# Side-chain swaps in a nanobody against a sunflower helical domain

The target is a tetratricopeptide-like helical domain from sunflower, Helianthus annuus, and may be only part of a larger protein. The site spans several helices and their connecting loops, mixing hydrophobic side chains with polar and largely acidic ones.

Target sequence: MVAPIRHVRRCLSYLMINKAEEALRDAMQAQIINPEWSLAFYLQTAALLSLGILDKDAHEMLEDAIFLDSQRKIHWYA

Starting nanobody (VHH): QVQLVESGGGLVQAGGSLRLSCAASGFTSSISQLYWYRQAPGKEREWVAAIIHIVDLAEYADSVKGRFTISRDNAKNTVYLQMNSLKPEDTAVYYCYVPRRGHYWGQGTQVTVSA

All structures and outcomes here come from computational prediction, and none has been measured. Residues are numbered sequentially along each chain, not by an antibody scheme. Every swap is in the nanobody, and each trial is compared with the baseline, the best design up to that point.

## 1. P99L + H103N

In the nanobody's CDR3, Pro99 rests against target Gln31 and Phe41, and His103 against target Glu36, Phe41 and Leu68. Replacing both is predicted to be neutral. Leu99 meets target Phe41 and Leu68, while Asn103 finds no lasting partner, and nanobody Tyr37 and Tyr97 each lose a contact. Gains and losses may cancel, and the starting design remains the baseline.

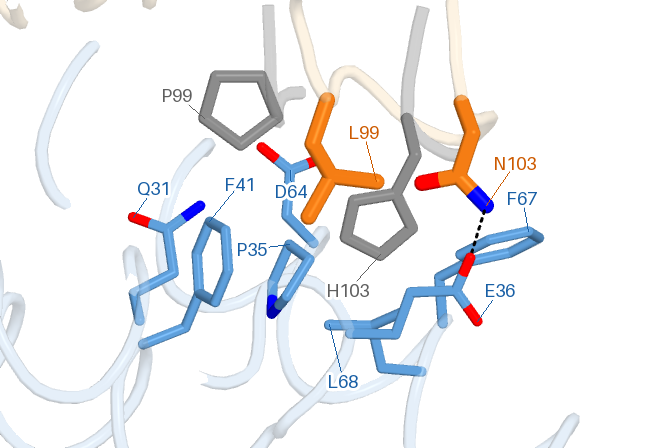
P99L + H103N near target Gln31, Glu36, Phe41 and Leu68, with old side chains gray, new ones orange and target residues blue. Only one of the repeated predictions is pictured each time, with dashes for its possible hydrogen bonds; only those that persist from model to model count as bonds in the text.

## 2. Q33N + V55Y + R100N

Gln33 in CDR1 grazes target Gln31, Gln44 and Met61, and Val55 in CDR2 grazes target Leu24, Leu51 and Ile53. Arg100 in CDR3 lies along target Glu60 and Asp64, forming a salt bridge with the former.

Predicted affinity holds level, so the baseline stays. Asn33 hydrogen-bonds to target Gln31 and Gln44, and Tyr55 covers target Glu21, Leu51 and Ile53. These additions may offset the salt bridge that uncharged Asn100 gives up.

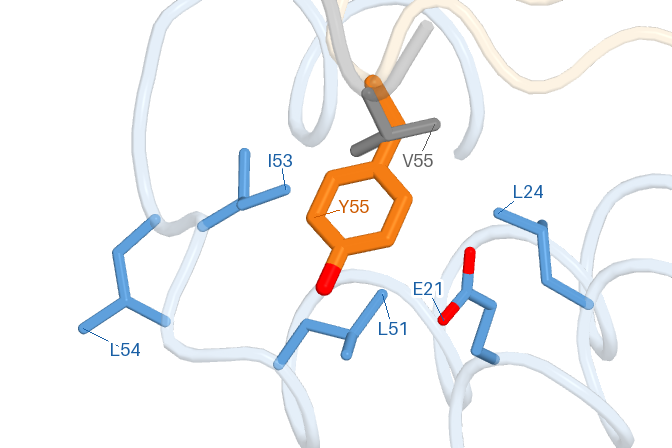
V55Y beside target Glu21, Leu24, Leu51 and Ile53.

## 3. S29Y + I52W + L57F

Ser29 in CDR1 hydrogen-bonds to target Glu60. In CDR2, Ile52 and Leu57 both contact target Leu24 and Met28, and Leu57 also meets target Arg25.

The aromatic replacements are predicted to be neutral and are not kept. Trp52 extends to target Gln44, Leu48 and Met61, but Phe57 leaves target Leu24 and Tyr29 trades the hydrogen bond for packing. Extra bulk brings no evident net benefit here.

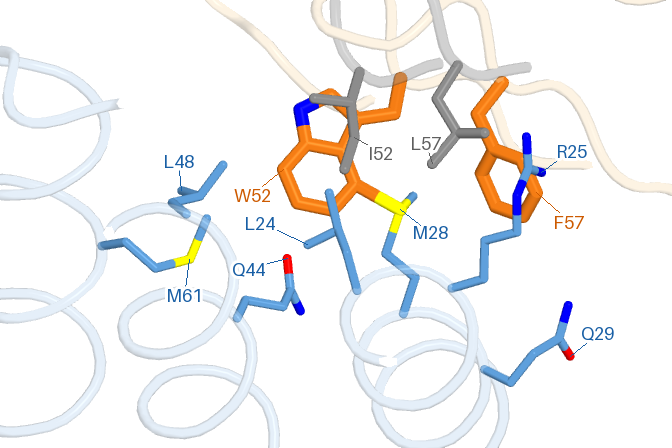
I52W + L57F around target Leu24, Arg25, Met28, Gln44, Leu48 and Met61.

## 4. L57Y + R100Q + R101H

Nanobody Leu57 sits on target Leu24, Arg25 and Met28, while the CDR3 residues Arg100 and Arg101 pair with target Glu60 and Glu63, respectively.

The variant is predicted to bind about as tightly as the baseline, which stands. Both salt bridges disappear, and Tyr57 retains only target Met28. Nanobody Trp105 picks up target Pro35 and Glu36, which may compensate, or these exposed charge pairs may simply contribute little.

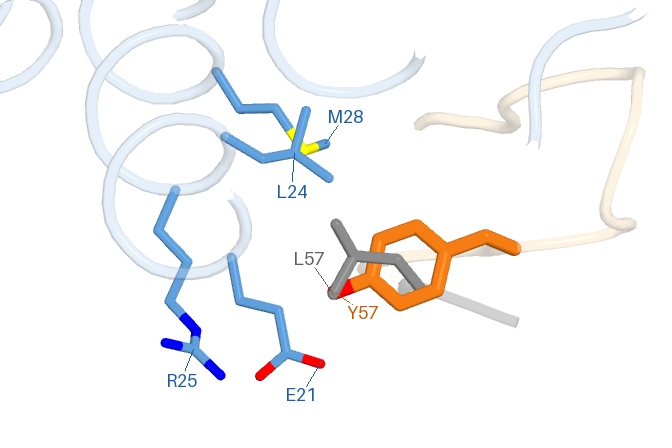
L57Y with target Glu21, Leu24, Arg25 and Met28.

## 5. S29F + R100K

Both nanobody residues engage target Glu60, Ser29 through a hydrogen bond and Arg100 through a salt bridge. Predicted affinity is essentially unchanged, and neither swap is kept. Lys100 preserves the charge pair without arginine's packing on target Glu60 and Asp64, and Phe29 only brushes the target. The lost contacts appear dispensable in this background.

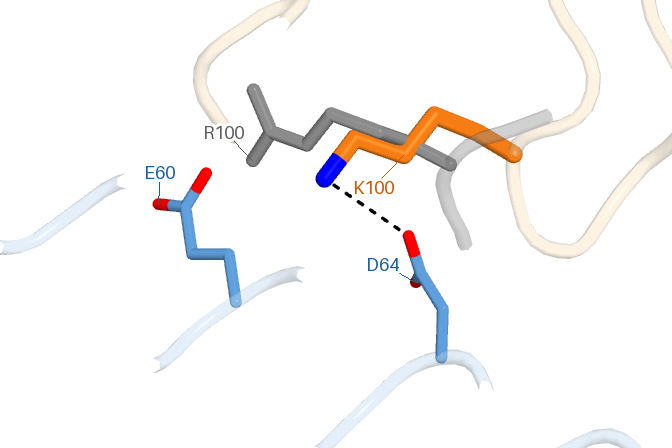
R100K facing target Glu60 and Asp64.

## 6. H53K + P99F

His53 in CDR2 has no consistent target contact, and Pro99 in CDR3 touches target Gln31 and Phe41. With both swaps, predicted affinity rises sharply, and this design becomes the baseline.

Phe99 settles among target Phe41, Asp64, Phe67 and Leu68, and nanobody Ser30 and Gln33 gain hydrogen bonds. An aromatic ring plausibly fills this mostly hydrophobic patch better than proline or the leucine of trial 1. Lys53 has no steady partner, though a contribution from its charge near an acidic surface cannot be excluded.

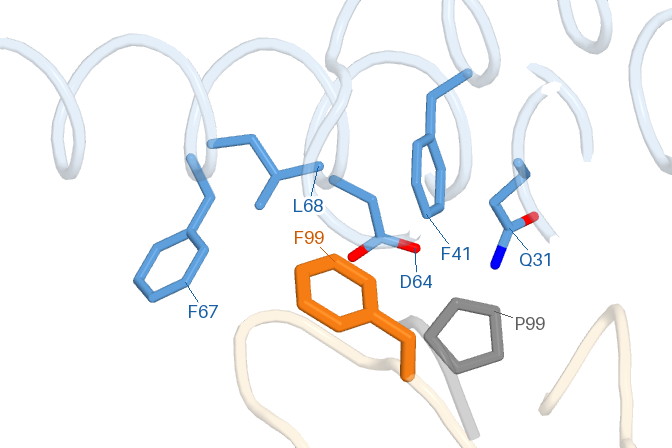
P99F among target Gln31, Phe41, Asp64, Phe67 and Leu68.

## 7. Y35F + R101F

Tyr35 in CDR1 hydrogen-bonds to target Gln31 and contacts target Ile32. In this baseline, nanobody Arg101 forms salt bridges with target Glu60 and Asp64 and leans on target Phe67.

The pair is predicted to stabilize the complex and is carried forward. Phe35 packs against target Gln31 and Ile32. Phe101 lies on target Glu63 and Phe67, keeping the backbone hydrogen bond to target Asp64. Nonpolar packing may serve better than the lost polar bonds, although the swaps cannot be credited separately.

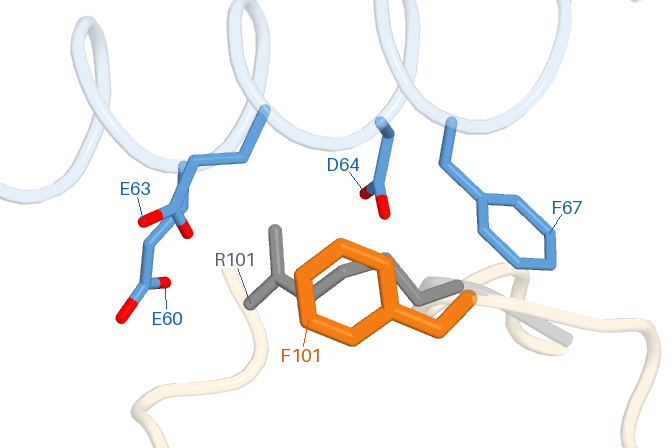
R101F next to target Glu60, Glu63, Asp64 and Phe67.

## 8. F35Y + I52V + F99L

Nanobody Phe35 contacts target Gln31 and Ile32, Ile52 covers target Leu24 and Met28, and Phe99 occupies the patch around target Phe41. The combination is predicted to be strongly deleterious and is dropped.

Tyr35 regains its hydrogen bond, but Val52 no longer reaches target Leu24, and Leu99 loses target Asp64 and Phe67. Shrinking side chains at separate hydrophobic patches probably leaves both underfilled.

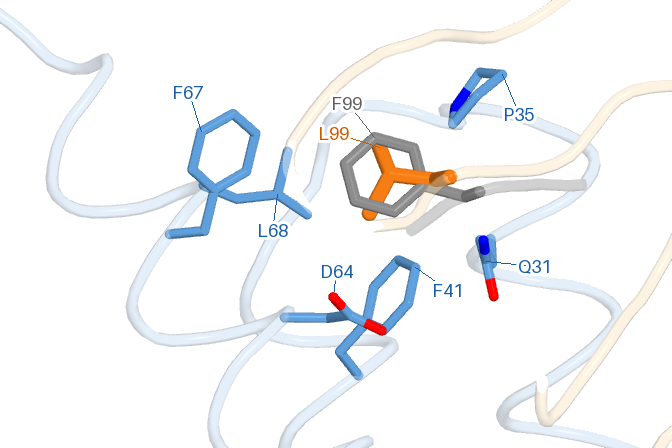
F99L with target Phe41, Asp64, Phe67 and Leu68.

## 9. S30G + F35Y

In CDR1, Ser30 hydrogen-bonds to target Asp57 and Glu60, and Phe35 rests on target Gln31 and Ile32. This variant is predicted to bind more weakly, leaving the baseline in place.

Gly30 has no hydroxyl to offer the acids and may loosen the loop. Tyr35 exchanges packing on target Gln31 for a hydrogen bond. The result fits a preference for a nonpolar residue at 35, but either swap could be responsible.

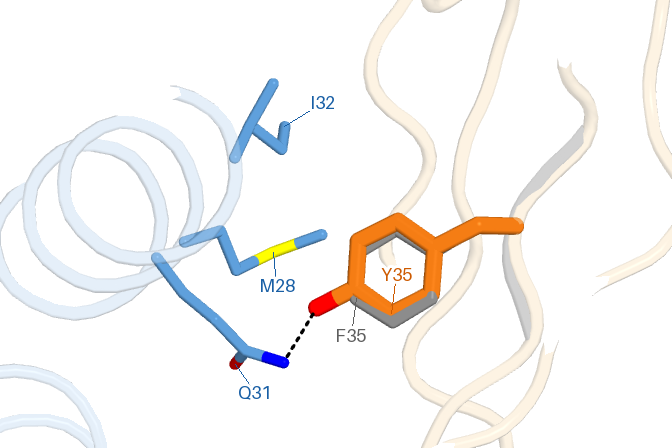
F35Y beside target Met28, Gln31 and Ile32.

## 10. S32G + L57G + Y97F

Ser32 in CDR1 touches target Asp57, Leu57 in CDR2 lies across target Glu21, Leu24 and Arg25, and Tyr97 in CDR3 skims target Pro35. Predicted affinity falls steeply, and the swaps are discarded.

Gly32 hardly reaches the target, Gly57 and Phe97 lose contact, and nanobody Ala58 loses its backbone hydrogen bond to target Arg25. Stripping away the leucine's packing is a likely cause, perhaps compounded by the flexibility of the glycines.

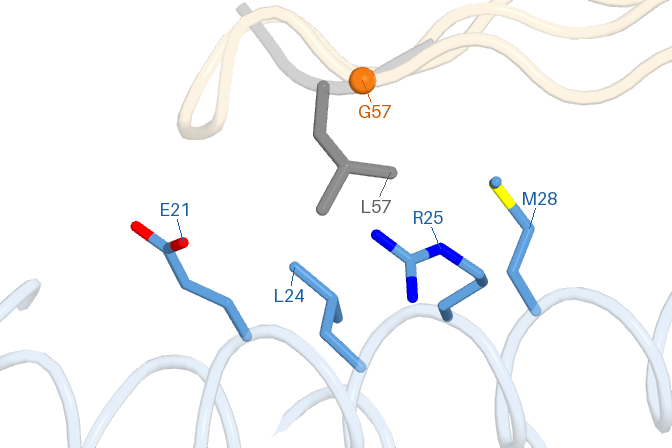
L57G opposite target Glu21, Leu24, Arg25 and Met28.

## 11. V55I + H103Q

Nanobody Val55 contacts target Ile53, and His103 packs against and hydrogen-bonds to target Glu36. The swaps are predicted to be neutral, so the baseline continues. Ile55 makes only glancing contacts, and Gln103 stays against target Glu36 without the hydrogen bond. Both positions seem to tolerate modest changes.

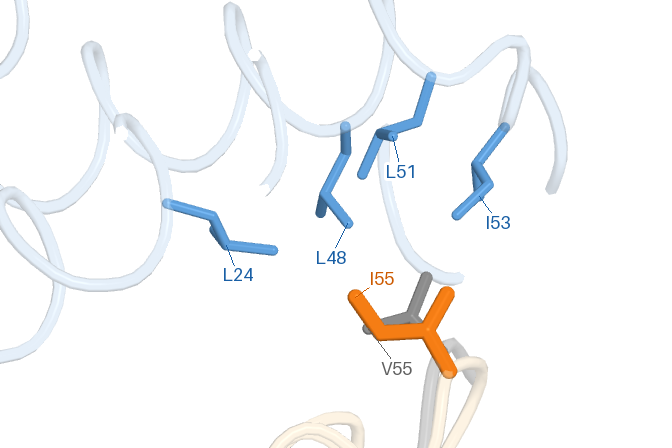
V55I near target Leu24, Leu48, Leu51 and Ile53.

## 12. S29L + F99L + H103Y

Nanobody Ser29 now only grazes target Glu60, Phe99 sits against target Phe41, Asp64, Phe67 and Leu68, and His103 engages target Glu36. These swaps are predicted to destabilize the complex severely and are not adopted.

The model cannot place this variant reliably, so its contacts offer no explanation. Sharing F99L with trial 8 makes loss of that ring a suspect, without isolating it.

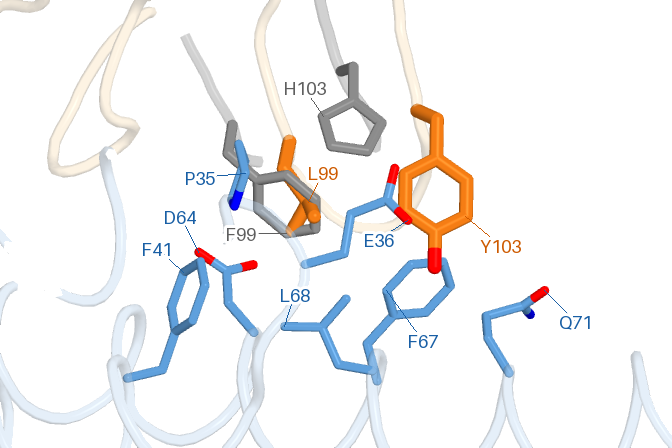
F99L + H103Y with target Glu36, Phe41, Phe67 and Leu68.

## 13. I54A + V55I

In CDR2, Ile54 touches target Ile53 and Asp57, and Val55 also touches target Ile53. Predicted affinity barely moves, and the baseline is retained. Ala54 keeps only target Asp57, while Ile55 contacts target Leu24 and Ile53. The longer side chain may cover for its shortened neighbour, or this edge of the site may be undemanding.

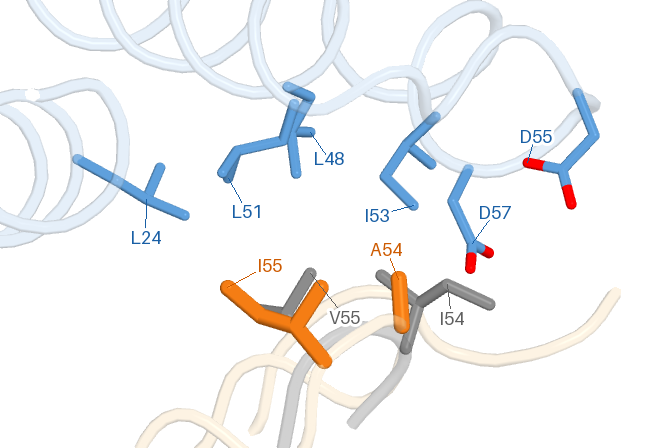
I54A + V55I near target Leu24, Ile53 and Asp57.

## 14. Q33A + I54A

Nanobody Gln33 now hydrogen-bonds to target Gln31 and Gln44, and Ile54 meets target Ile53 and Asp57. Trimming both to alanine is predicted to be neutral, and the baseline is unchanged.

Ala33 loses contact, whereas Ala54 still reaches both partners. The glutamine's hydrogen bonds may be worth little more than bonds to water, or new backbone-mediated bonds at nanobody Ser30 and Ser32 may compensate.

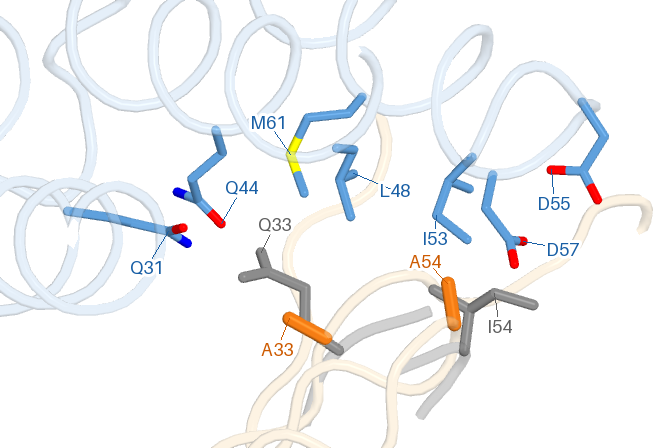
Q33A + I54A with target Gln31, Gln44, Ile53 and Asp57.

## 15. S29G + L57E

Nanobody Ser29 lightly touches target Glu60, and Leu57 packs across target Glu21, Leu24 and Arg25. The pair is predicted to be deleterious and is set aside.

Glu57 forms a salt bridge with target Arg25 but sits close to the like charge of target Glu21, and nanobody Ala58 again loses its backbone hydrogen bond. Gly29 remains peripheral. Repulsion and lost hydrophobic packing probably outweigh the new charge pair.

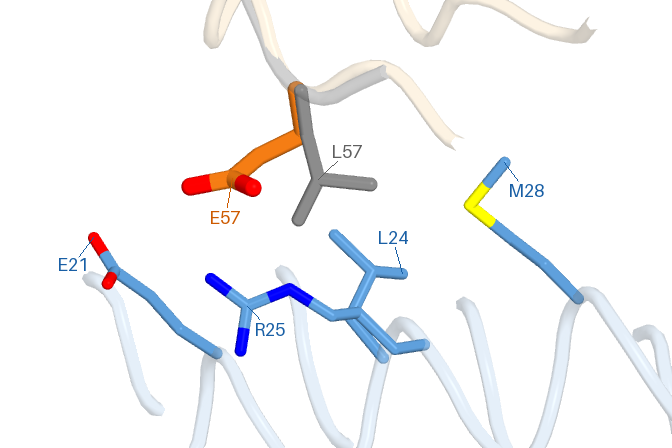
L57E with target Glu21, Leu24, Arg25 and Met28.

## 16. E59L + F99G

Glu59 in CDR2 forms a salt bridge with target Arg25, hydrogen-bonds to target Gln29 and contacts target Met28. Nanobody Phe99 fills the patch around target Phe41. The variant is predicted to bind far more weakly and is not kept.

Leu59 touches the same partners without the polar bonds. Gly99 loses the target altogether, and neighbouring Phe101 loses its backbone hydrogen bond. The emptied patch probably matters, though the missing salt bridge may add to the cost.

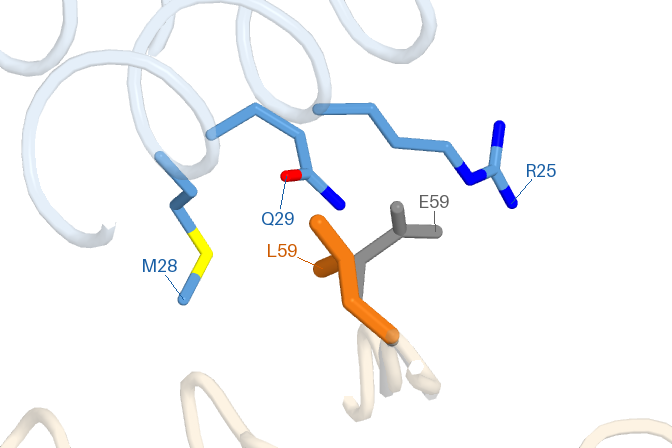
E59L against target Arg25, Met28 and Gln29.

## 17. F35L + F101L

Nanobody Phe35 lies on target Gln31 and Ile32, and Phe101 on target Glu63 and Phe67. With leucine at both positions, predicted affinity stays about the same, and the baseline holds.

Leu35 only skims its partners, while Leu101 keeps target Phe67 and the backbone hydrogen bond to target Asp64. A nonpolar side chain appears sufficient at these positions, with no need for a ring.

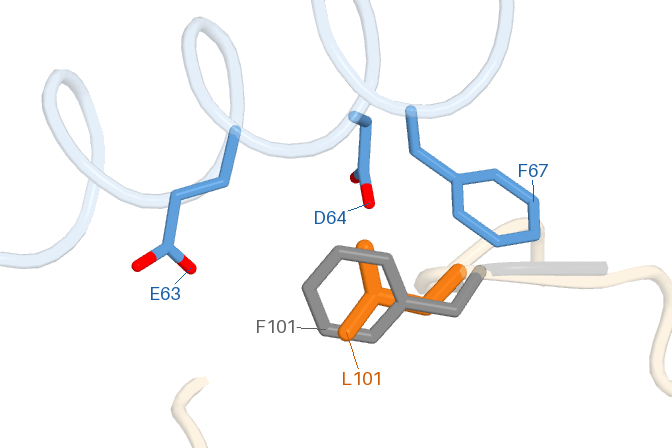
F101L beside target Glu63, Asp64 and Phe67.

## 18. I54L + F99W + R100F

Nanobody Ile54 contacts target Ile53 and Asp57, and Phe99 sits in its hydrophobic patch. Arg100 now forms salt bridges with target Glu60, Glu63 and Asp64. The swaps are predicted to destabilize the complex greatly, so the baseline stays.

Trp99 keeps the phenylalanine's partners, adds target Glu36 and hydrogen-bonds to target Asp64. However, Phe100 scarcely touches the acids, and Leu54 loses target Ile53. Arginine was replaceable in the starting design, but its more extensive pairing may matter here. Alternatively, tryptophan may be too bulky.

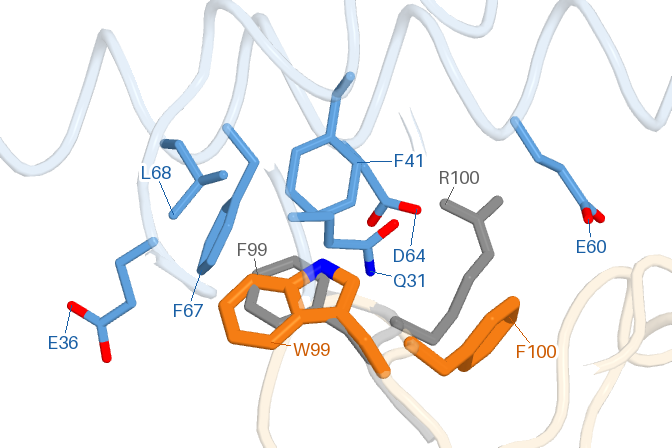
F99W + R100F among target Glu36, Phe41, Glu60, Asp64, Phe67 and Leu68.

## 19. I31P + S32Y + D56S

Ile31 in CDR1 and Asp56 in CDR2 have no regular target contacts, while Ser32 touches target Asp57. Together the swaps are predicted to be beneficial, and they enter the baseline.

Tyr32 stretches along target Asp57, Glu60, Met61 and Asp64, hydrogen-bonding to the last. Nanobody Lys53 gains a salt bridge with target Asp57, although Ser30 loses its hydrogen bonds. Tyrosine plausibly suits this surface by combining a broad ring with a hydrogen-bond donor. Pro31 and Ser56 make no steady contact but could help by stiffening the loop and removing a negative charge.

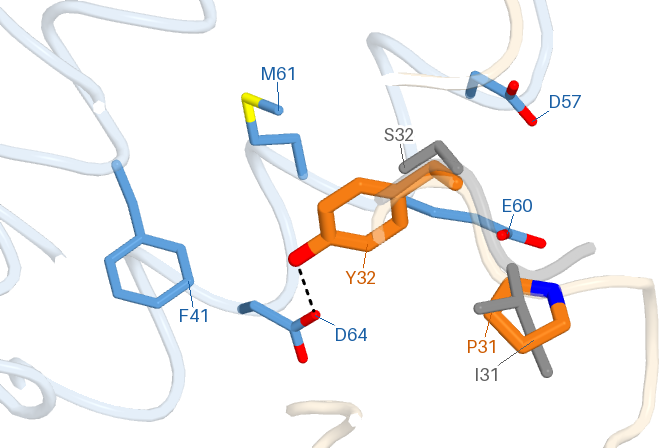
I31P + S32Y near target Asp57, Glu60, Met61 and Asp64.

## What the predictions favor

The best design overall comes from trial 19 and carries I31P + S32Y + Y35F + H53K + D56S + P99F + R101F. It is predicted to bind much more tightly than the starting nanobody, with a confidently modelled interface.

Final sequence: QVQLVESGGGLVQAGGSLRLSCAASGFTSSPYQLFWYRQAPGKEREWVAAIIKIVSLAEYADSVKGRFTISRDNAKNTVYLQMNSLKPEDTAVYYCYVFRFGHYWGQGTQVTVSA

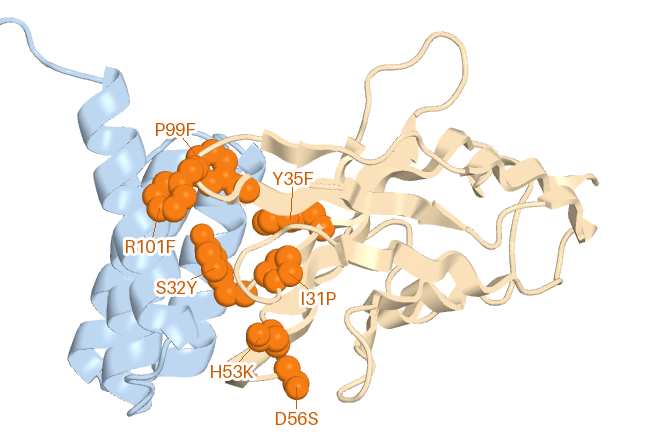
The final complex, with the target pale blue, the nanobody pale orange and side chains that differ from the start shown as orange spheres.

The predictions most consistently favor phenylalanine at nanobody position 99, against target Phe41, Phe67 and Leu68. Every variant replacing it has much lower predicted affinity, though each also carries other swaps. Nonpolar residues, either phenylalanine or leucine, suit position 35 by target Ile32 and position 101 by target Phe67. Nanobody Ile52 and Leu57 provide hydrophobic cover around target Leu24, and aromatics were tolerated there in the starting design.

Along the acidic stretch from target Asp57 to Asp64, the favored design offers Tyr32, Lys53 and Arg100, combining packing, hydrogen bonding and positive charge. Nanobody Glu59 complements target Arg25. Positions 33, 54, 55 and 103 appear more forgiving.

The predictions argue against shrinking the side chains that cover the hydrophobic patches, putting glycine at packing positions, placing an acid beside target Glu21, and crowding larger aromatics into positions 99 and 100 together.